Antibody Fv design against a Bacteroidales DUF3244 domain

The target was a DUF3244 domain-containing protein from Bacteroidales, and the sequence used may represent just one domain of it. The binding site lay across several strands and their neighbouring loops. Every complex described here was modelled, and every binding outcome is a prediction from those models rather than a measurement.

Target sequence: MSILSAITIQKKEESNPITLEGDLQAGSIRKGGNDVTAEVQGNVIVVQFHKDVGNLLVLLNNSMCDTVFQMTVNTSEQTQVYIPLSGLPSGMYTITFSNNFGTLNGNFEI

Starting antibody Fv: VH: EVQLQQSGPELEKPGASVKISCMASGYTFTDYFMNWVKQSNGKSLEWIGNIYPKSGGTRYNQKFKDKATLTVDKSSSTAYMQLKSLTSEDSAVYYCARGGGPSGSALLMDYWGQGTSVTVSS VL: DIVMTQSPATLSVTPGDRVSLSCRASQSILNFLHWYQQKSHESPRLLIKYASESVIPSRFSGSGSGSDFTLSINSVEPEDVGVYYCQNFLSDPPTFGSGTKLEIK

Modelled complex:
């Protein structure tokens, strides 16, 4: 039983895409087909990696620009990650993905 | 090196309030969440809530929202939990526990205080 | 709330035994599970994060994902006596299991 199967079984009305802006490699296209997509599903952000964009640093920042979560991901080895949101205060947040080329970022609310 | 030193045992009457302190040392207090956990009857663990000291932002378990108030004093690196309107059901050991900072989840409780016993006489 | 069910409630063992402690979630929690050890008269101590990531190089290992999780001890020593708790951190509020008490025969 995969992690994806578990999330699909527990579908929630709160699934919300996060609009990501920026670039992680030359020639990226942002017409709704990004190298990385993210959405809020209940108490988790589900991040999908549609291309190998190398090693990414993933950050969550609150509205005061404090880093409240970070991780690194090797996108050649993983096509999906889950980011925990439980225990974070309600408010506005920014998720940022960075590699040696550039950044993607987007805003979301808890 | 990371240490969380909690205030001493409390013996209170029903209806009173108590304020428990948790003094942090050995790390940057404002970079990490502080969680509070209730242990009843020496076994049952319940998460009460947490606070992010830099912003003062809080999250509460709904069960404890009208019972507990979490605050911090950044200058003394001390977190506080006030329990109000005490009843015998509030008799327990209460822990502060450091949550995730830059490299972890807010609910990853990697260091715990020694606990504060609260006894409410009937 | 997600209910965390730990079994057995008490496990009596002989030093050197290989043992497994079970933790089951009422819903899938992915790998969002931590394991803690609480020795008598002490506060809990984090052993395993994210179901399988060991915090302390030790005889303890964690496995599982979704709703079924296991804490394994390769060779029990007398110092391992205590209560072991699992903690779900997917839900809000996070919830703990009722614990498994490990004791020496």
């Amino acid at each position: 039983m995969s992690i994806l199967s578990a999330i699909t079984i527990q579908k929630k009305e709160e699934s919300n895409p996060i609009t990501l802006e920026g670039d992680l490699q030359a020639g990226s296209i942002r017409k709704g087909g990004n190298d990385v997509t993210a959405e809020v599903q209940g108490n988790v952000i589900v991040v999908q990696f549609h291309k190998d964009v190398g090693n990414l640093l993933v950050l969550l920042n609150n509205s005061m620009c404090d880093t409240v979560f970070q991780m690194t991901v090797n996108t050649s080895e993983q096509t999906q990650v889950y980011i925990p949101l439980s225990g974070l205060p309600s408010g506005m947040y920014t998720i940022t993905f960075s590699n040696n080329f550039g950044t993607l970022n987007g805003n979301f609310e808890i | 090196e990371v240490q969380l030193q909690q205030s001493g045992p409390e013996l209170e009457k029903p209806g009173a309030s108590v304020k428990i302190s948790c003094m942090a040392s050995g790390y940057t207090f404002t970079d990490y969440f502080m969680n509070w956990v209730k242990q009843s009857n020496g076994k049952s663990l319940e998460w009460i809530g947490n606070i992010y000291p830099k912003s003062g932002g809080t999250r509460y378990n709904q069960k404890f929202k009208d019972k507990a108030t979490l605050t911090v004093d950044k200058s003394s690196s001390t977190a506080y939990m006030q329990l109000k309107s005490l009843t015998s059901e509030d008799s327990a050991v209460y822990y502060c526990a450091r949550g995730g900072g830059p490299s972890g989840s807010a609910l990853l409780m990697d260091y715990w205080g020694q606990g504060t016993s609260v006894t409410v006489s009937s | 709330d997600i209910v965390m069910t730990q079994s057995p409630a008490t496990l009596s063992v002989t030093p050197g035994d290989r043992v497994s402690l079970s933790c089951r979630a009422s819903q899938s929690i992915l790998n969002f599970l931590h394991w803690y050890q609480q020795k008598s008269h002490e506060s809990p101590r984090l052993l395993i994060k994210y179901a399988s990531e060991s915090v302390i190089p030790s005889r303890f290992s964690g496995s599982g994902s979704g709703s079924d999780f296991t804490l394994s001890i390769n060779s029990v020593e007398p110092e391992d006596v205590g209560v072991y708790y699992c903690q779900n951190f997917l839900s809000d509020p996070p919830t703990f299991g009722s614990g498994t008490k490990l004791e020496i025969k």

Residues are numbered sequentially along each chain, not by an antibody numbering scheme. Binder residues are marked heavy-chain or light-chain, and unmarked residues belong to the target.

In the starting model, the light chain covered a strand surface formed by target V44, Y82 and P84. Both chains met the adjoining loop from S86 to S90, and the heavy chain also reached V68, Q70 and the acidic D66. Each step made one edit to the working design, meaning the best design up to that point, and was judged against it.

The first step, heavy-chain A106G, made the modelled interaction much weaker. The alanine, in CDR-H3, had rested against target G87, whereas glycine kept no steady contact with the target. A new contact between light-chain L90 and target N43 did not make up the difference. Besides removing a methyl group, glycine frees the backbone, so the edit may have loosened the CDR-H3 loop.

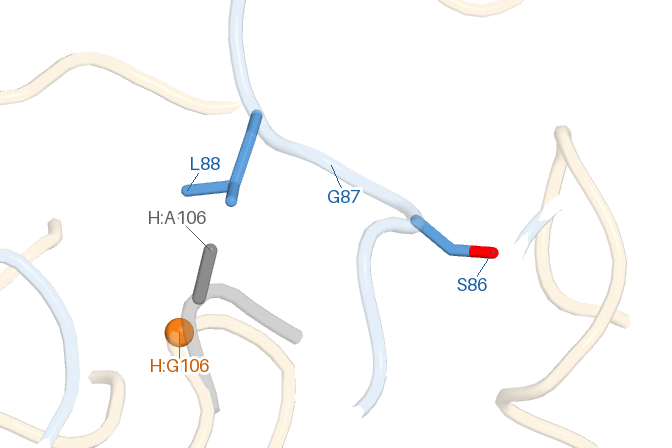
Heavy-chain A106G beside target S86, G87 and L88, with the old side chain in gray, the new one in orange and target residues in blue. Throughout, dashed lines are the polar contacts of just the one model drawn; the text follows the consensus of the predictions, so the two can differ.

With heavy-chain F33Y, predicted affinity decreased sharply. This CDR-H1 phenylalanine lay against target V68, L88 and P89, and tyrosine touched the same residues, so the contacts alone did not explain the loss. One possibility is that the added hydroxyl was poorly accommodated in such nonpolar surroundings, where it would shed water without gaining a partner.

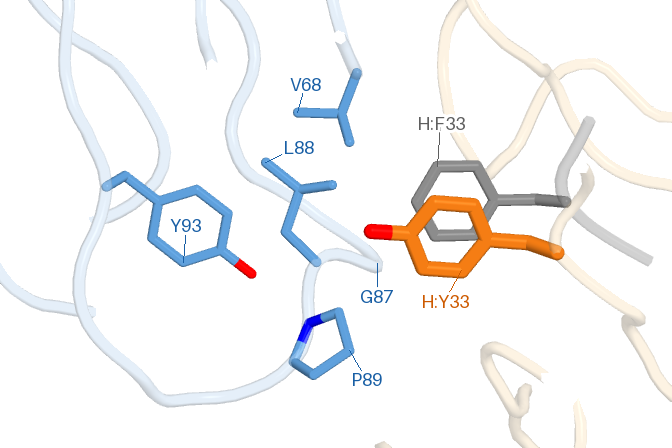
Heavy-chain F33Y with target V68, G87, L88, P89 and Y93.

Heavy-chain L107F underperformed in silico by a wide margin. Like leucine, the phenylalanine sat against target S86 and G87 from CDR-H3, and light-chain L30 gained a contact with V44. However, heavy-chain F33 and Y52 both lost touch with target V68, and heavy-chain N50 lost its hydrogen bond to the G87 backbone. The larger, rigid ring probably shifted the heavy chain out of its close fit.

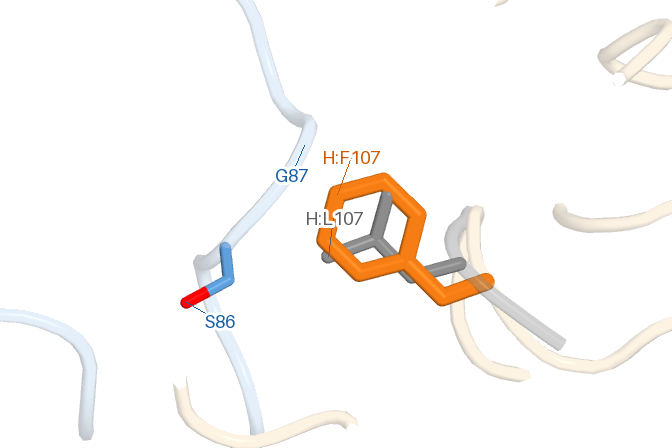
Heavy-chain L107F next to target S86 and G87.

The next step, light-chain L90M in CDR-L3, was predicted to bind more weakly. This position hydrogen-bonded to target N43 and S86 through its backbone, and methionine preserved those bonds. Across the interface, heavy-chain R59 lost its hydrogen bond to target S90. The branched leucine may have helped to seat the binder, although the local contacts gave no clear reason.

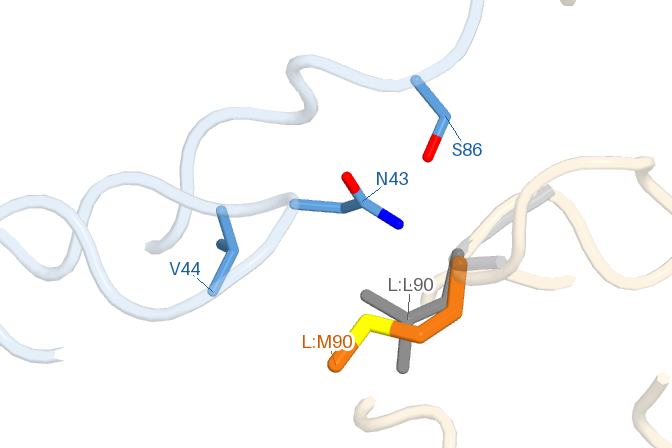
Light-chain L90M near target N43, V44 and S86.

Heavy-chain L107H was inferior by the score. Histidine kept the leucine's contacts with target S86 and G87 and added a hydrogen bond to the G87 backbone. Heavy-chain S105 and light-chain Y50 also came against target P84, and light-chain F32 against I83. But the hydrogen bonds from heavy-chain R59 to S90 and from light-chain L90 to S86 disappeared. As with phenylalanine, a ring here seemed to disturb the fit elsewhere, and the starting sequence remained the working design.

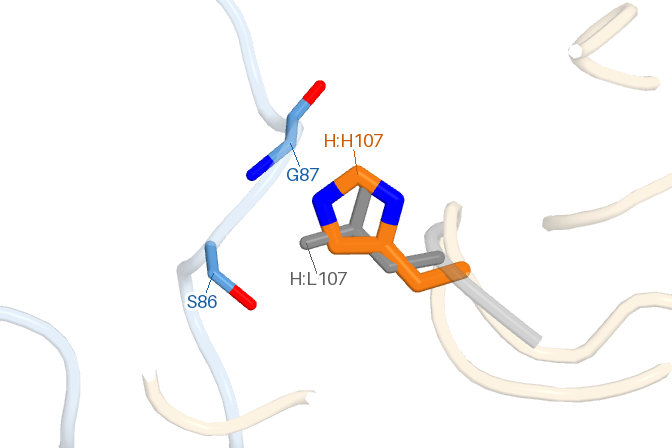
Heavy-chain L107H alongside target S86 and G87.

Light-chain D92N left predicted affinity about where it was. The CDR-L3 aspartate had only grazed target N43 and S86. Asparagine, whose amide can donate hydrogen bonds, bonded to N43 and the G87 backbone and settled against S86. These bonds may have done little more than replace bonds to water, and the edit was not kept.

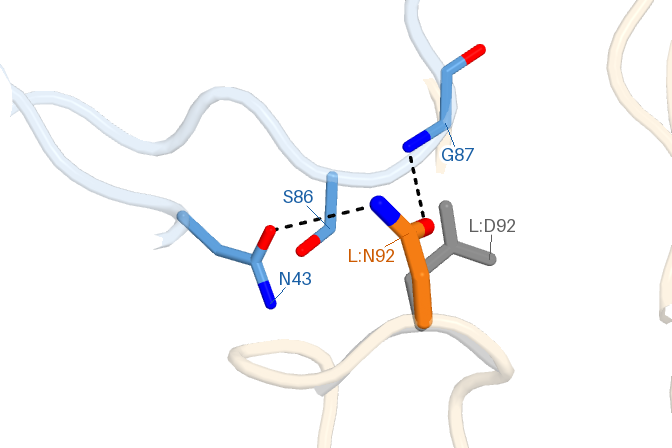
Light-chain D92N with target N43, S86 and G87.

After heavy-chain Y52K, the modelled interaction got stronger. The CDR-H2 tyrosine had leaned on target D66 and V68. Lysine gave up the V68 contact but stayed against D66 and formed a salt bridge with it, while heavy-chain R59 gained a contact with target L88. A flexible, positively charged side chain likely suited this acidic loop residue better than a neutral ring did. The variant became the working design.

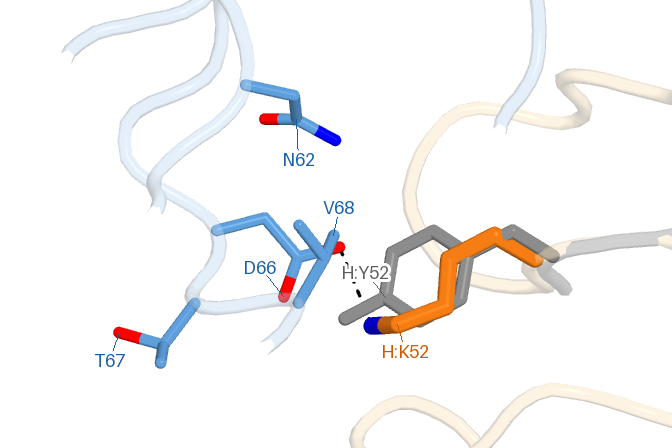
Heavy-chain Y52K among target N62, D66, T67 and V68.

On that background, heavy-chain L107M performed about equally in silico. Methionine retained the leucine's contact with target S86 but not with G87, which was now touched by the heavy-chain framework residue W47. Light-chain L90 lost its backbone bond to S86. Taken with the phenylalanine and histidine results, this suggested that the position tolerated a pliable, nonpolar chain more readily than a ring. Leucine stayed.

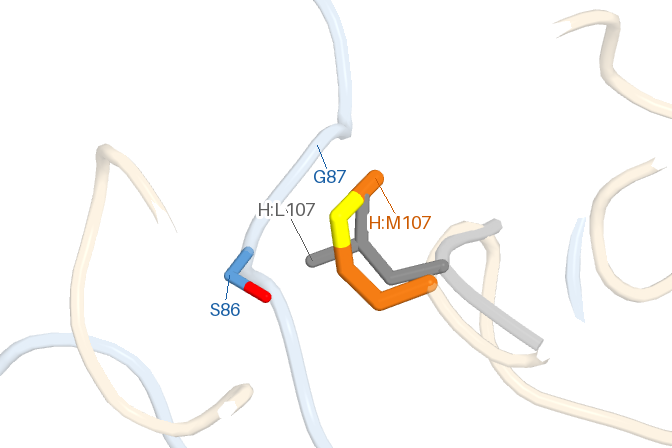
Heavy-chain L107M beside target S86 and G87.

Heavy-chain P102I was predicted to bind more tightly. The CDR-H3 proline had lain against target Q70 and shared a backbone-to-backbone hydrogen bond with it, whereas isoleucine rested on T67. Heavy-chain K52 gained a hydrogen bond to the T67 backbone and a contact with V68, and heavy-chain S55 bonded to target N62. Removing proline's backbone constraint may have let the heavy chain settle more closely along this edge of the site. Heavy-chain A106 lost its contact with G87, so that contact alone was probably not why alanine had been favored over glycine. The edit joined heavy-chain Y52K in the working design.

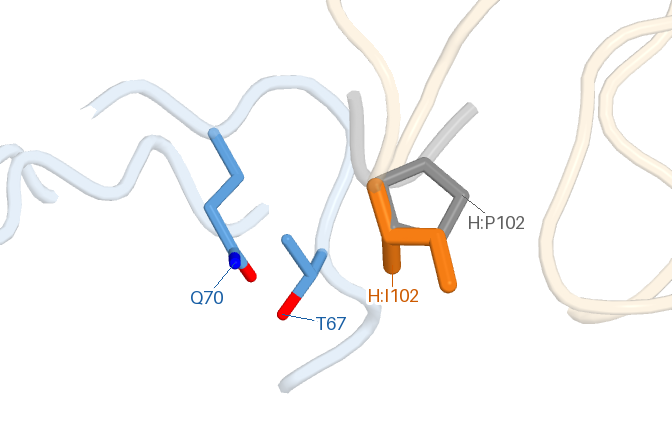
Heavy-chain P102I with target T67 and Q70.

Predicted affinity fell steeply with heavy-chain F33D. Where phenylalanine had covered target V68, L88 and P89, the aspartate variant gave no reliable model of the complex, so its contacts could not be read. A short, charged side chain would be expected to leave this hydrophobic patch uncovered and be costly to bury.

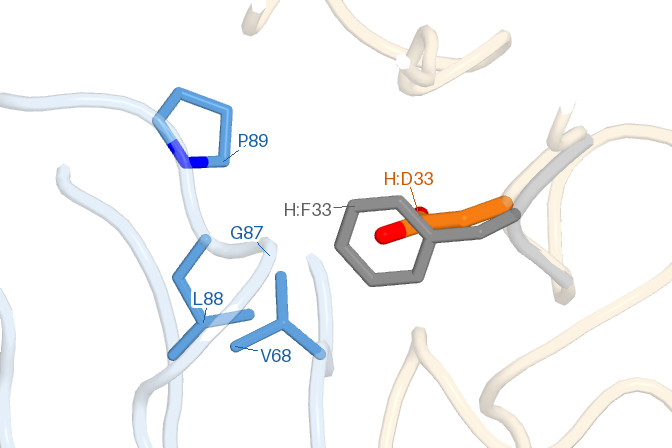
Heavy-chain F33D overlaid on the earlier design's pose, with target V68, G87, L88 and P89.

Heavy-chain R59Y, in CDR-H2, was neither superior nor inferior by the score. Arginine had touched target G87 and L88 and hydrogen-bonded to S90. Tyrosine traded that bond for a contact with P89, and light-chain D92 moved against S86. Meanwhile, heavy-chain F33 lost P89, heavy-chain K52 lost V68, and heavy-chain G101 lost a backbone bond to F69. Gains and losses apparently balanced, and arginine was retained.

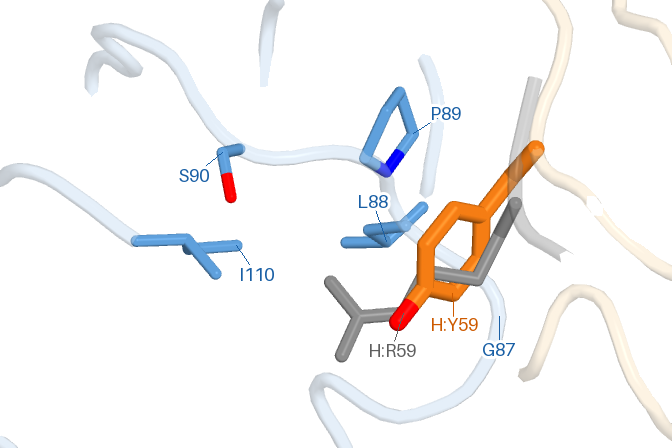
Heavy-chain R59Y near target G87, L88, P89, S90 and I110.

The variant carrying light-chain F32S was predicted to bind far more weakly. The CDR-L1 phenylalanine had spanned target V44, Y82 and P84, and with serine the complex could not be modelled with confidence. Aromatic rings fit well against proline and other rings, and a small polar side chain presumably could not replace that broad nonpolar contact.

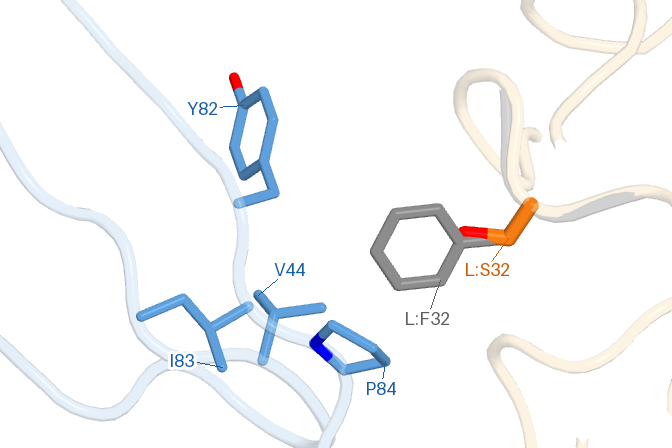
Light-chain F32S superimposed on the earlier design's pose, with target V44, Y82, I83 and P84.

Heavy-chain F33I made the modelled interaction far weaker. No dependable pose emerged to show whether isoleucine could reach target V68, L88 and P89 as phenylalanine had. Since isoleucine is also nonpolar, hydrophobicity alone appeared insufficient. Together with tyrosine and aspartate, it pointed to a need for a flat ring with no polar group.

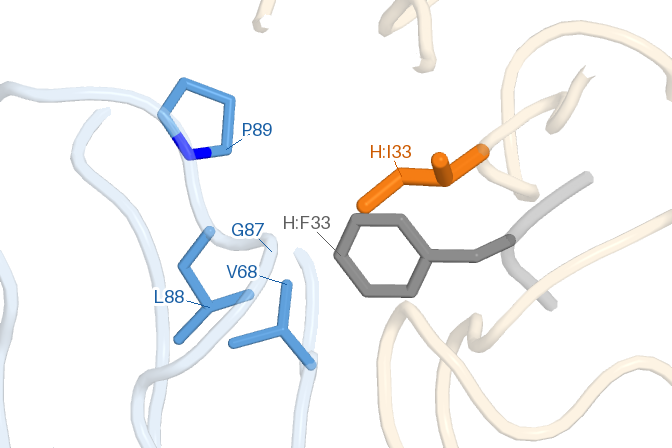
Heavy-chain F33I with target V68, G87, L88 and P89.

Heavy-chain G57D brought no appreciable change in predicted affinity. The CDR-H2 glycine had only brushed target P89. Aspartate made fuller contact with it, but heavy-chain S55 lost its hydrogen bond to N62. There seemed to be room for a side chain here, though a carboxylate has little to offer a proline, and the edit was set aside.

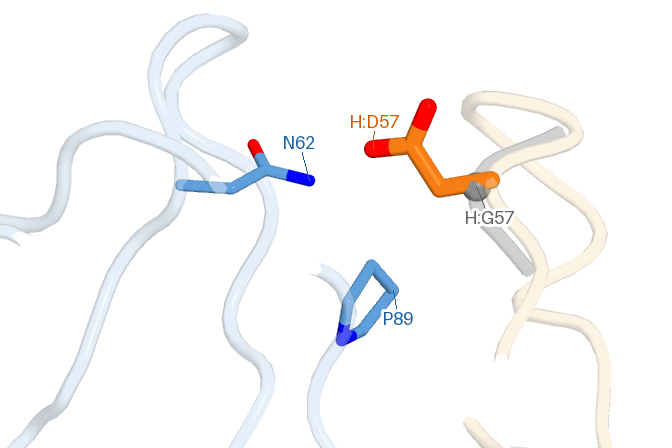
Heavy-chain G57D near target N62 and P89.

Heavy-chain D31Y roughly matched the working design in silico. Both aspartate and tyrosine made only glancing contact with target T67, suggesting that this CDR-H1 position was too peripheral to matter much. Heavy-chain I102 also lost its contact with T67, which hinted that its earlier benefit did not rest on that contact alone. Aspartate was kept.

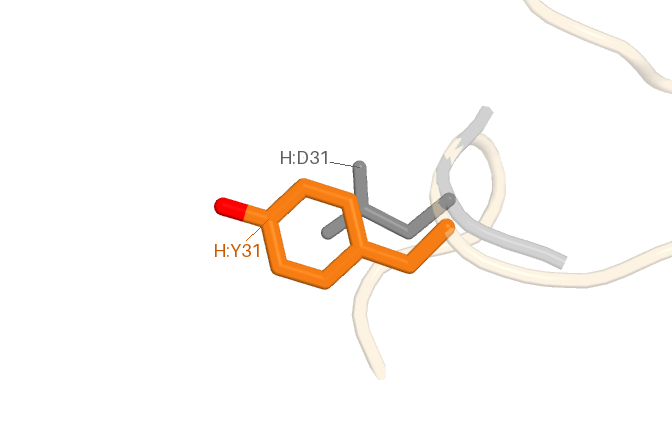
Heavy-chain D31Y, with no target residue close enough to be drawn.

Light-chain F32P was far inferior by the score. The phenylalanine had covered target V44, Y82 and P84, and the proline variant, like the serine one, yielded no trustworthy pose. Proline lacks the reach of an aromatic side chain and might also have distorted CDR-L1. Both replacements were consistent with this surface needing a large nonpolar group.

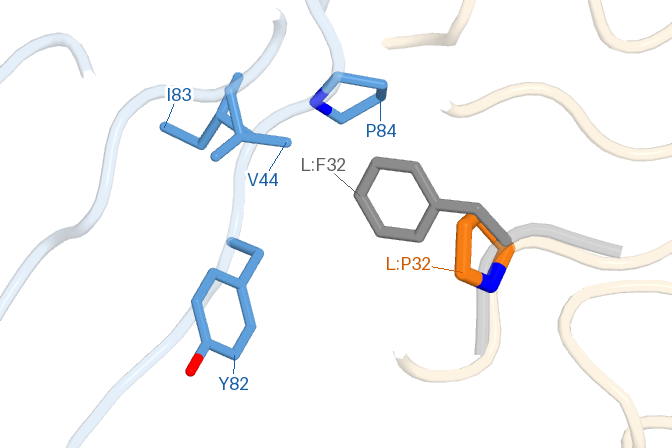
Light-chain F32P placed on the earlier design's pose, with target V44, Y82, I83 and P84.

The best design overall carried heavy-chain Y52K and P102I, with the light chain unchanged. It was predicted to bind much more tightly than the starting Fv, and its interface was modelled with confidence.

Final design: VH: EVQLQQSGPELEKPGASVKISCMASGYTFTDYFMNWVKQSNGKSLEWIGNIKPKSGGTRYNQKFKDKATLTVDKSSSTAYMQLKSLTSEDSAVYYCARGGGISGSALLMDYWGQGTSVTVSS VL: DIVMTQSPATLSVTPGDRVSLSCRASQSILNFLHWYQQKSHESPRLLIKYASESVIPSRFSGSGSGSDFTLSINSVEPEDVGVYYCQNFLSDPPTFGSGTKLEIK

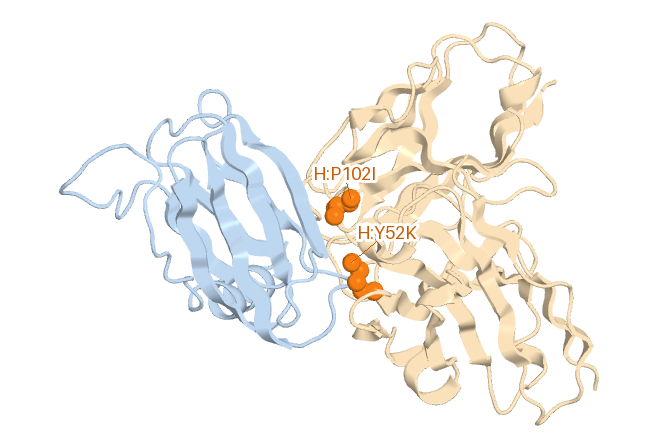
The whole final complex, with the target in pale blue, the binder in pale orange and the side chains that differ from the start as orange spheres.

For this target, the predictions favored a phenylalanine on each of two hydrophobic patches: heavy-chain F33 on target V68, L88 and P89, and light-chain F32 on V44, Y82 and P84. Near target D66 and T67, they favored a positively charged lysine at heavy-chain 52 and isoleucine over proline at heavy-chain 102. Around the S86 and G87 loop, they favored alanine at heavy-chain 106, leucine or methionine at heavy-chain 107 and leucine at light-chain 90, with hydrogen bonds supplied by heavy-chain N50 and the CDR-L3 backbone.

The models argued against replacing either phenylalanine, even with tyrosine in the heavy chain, and against glycine at heavy-chain 106, rings at heavy-chain 107 and methionine at light-chain 90. Heavy-chain 31, 57 and 59 and light-chain 92 each tolerated the one replacement tried, but added contacts at these positions brought no predicted gain.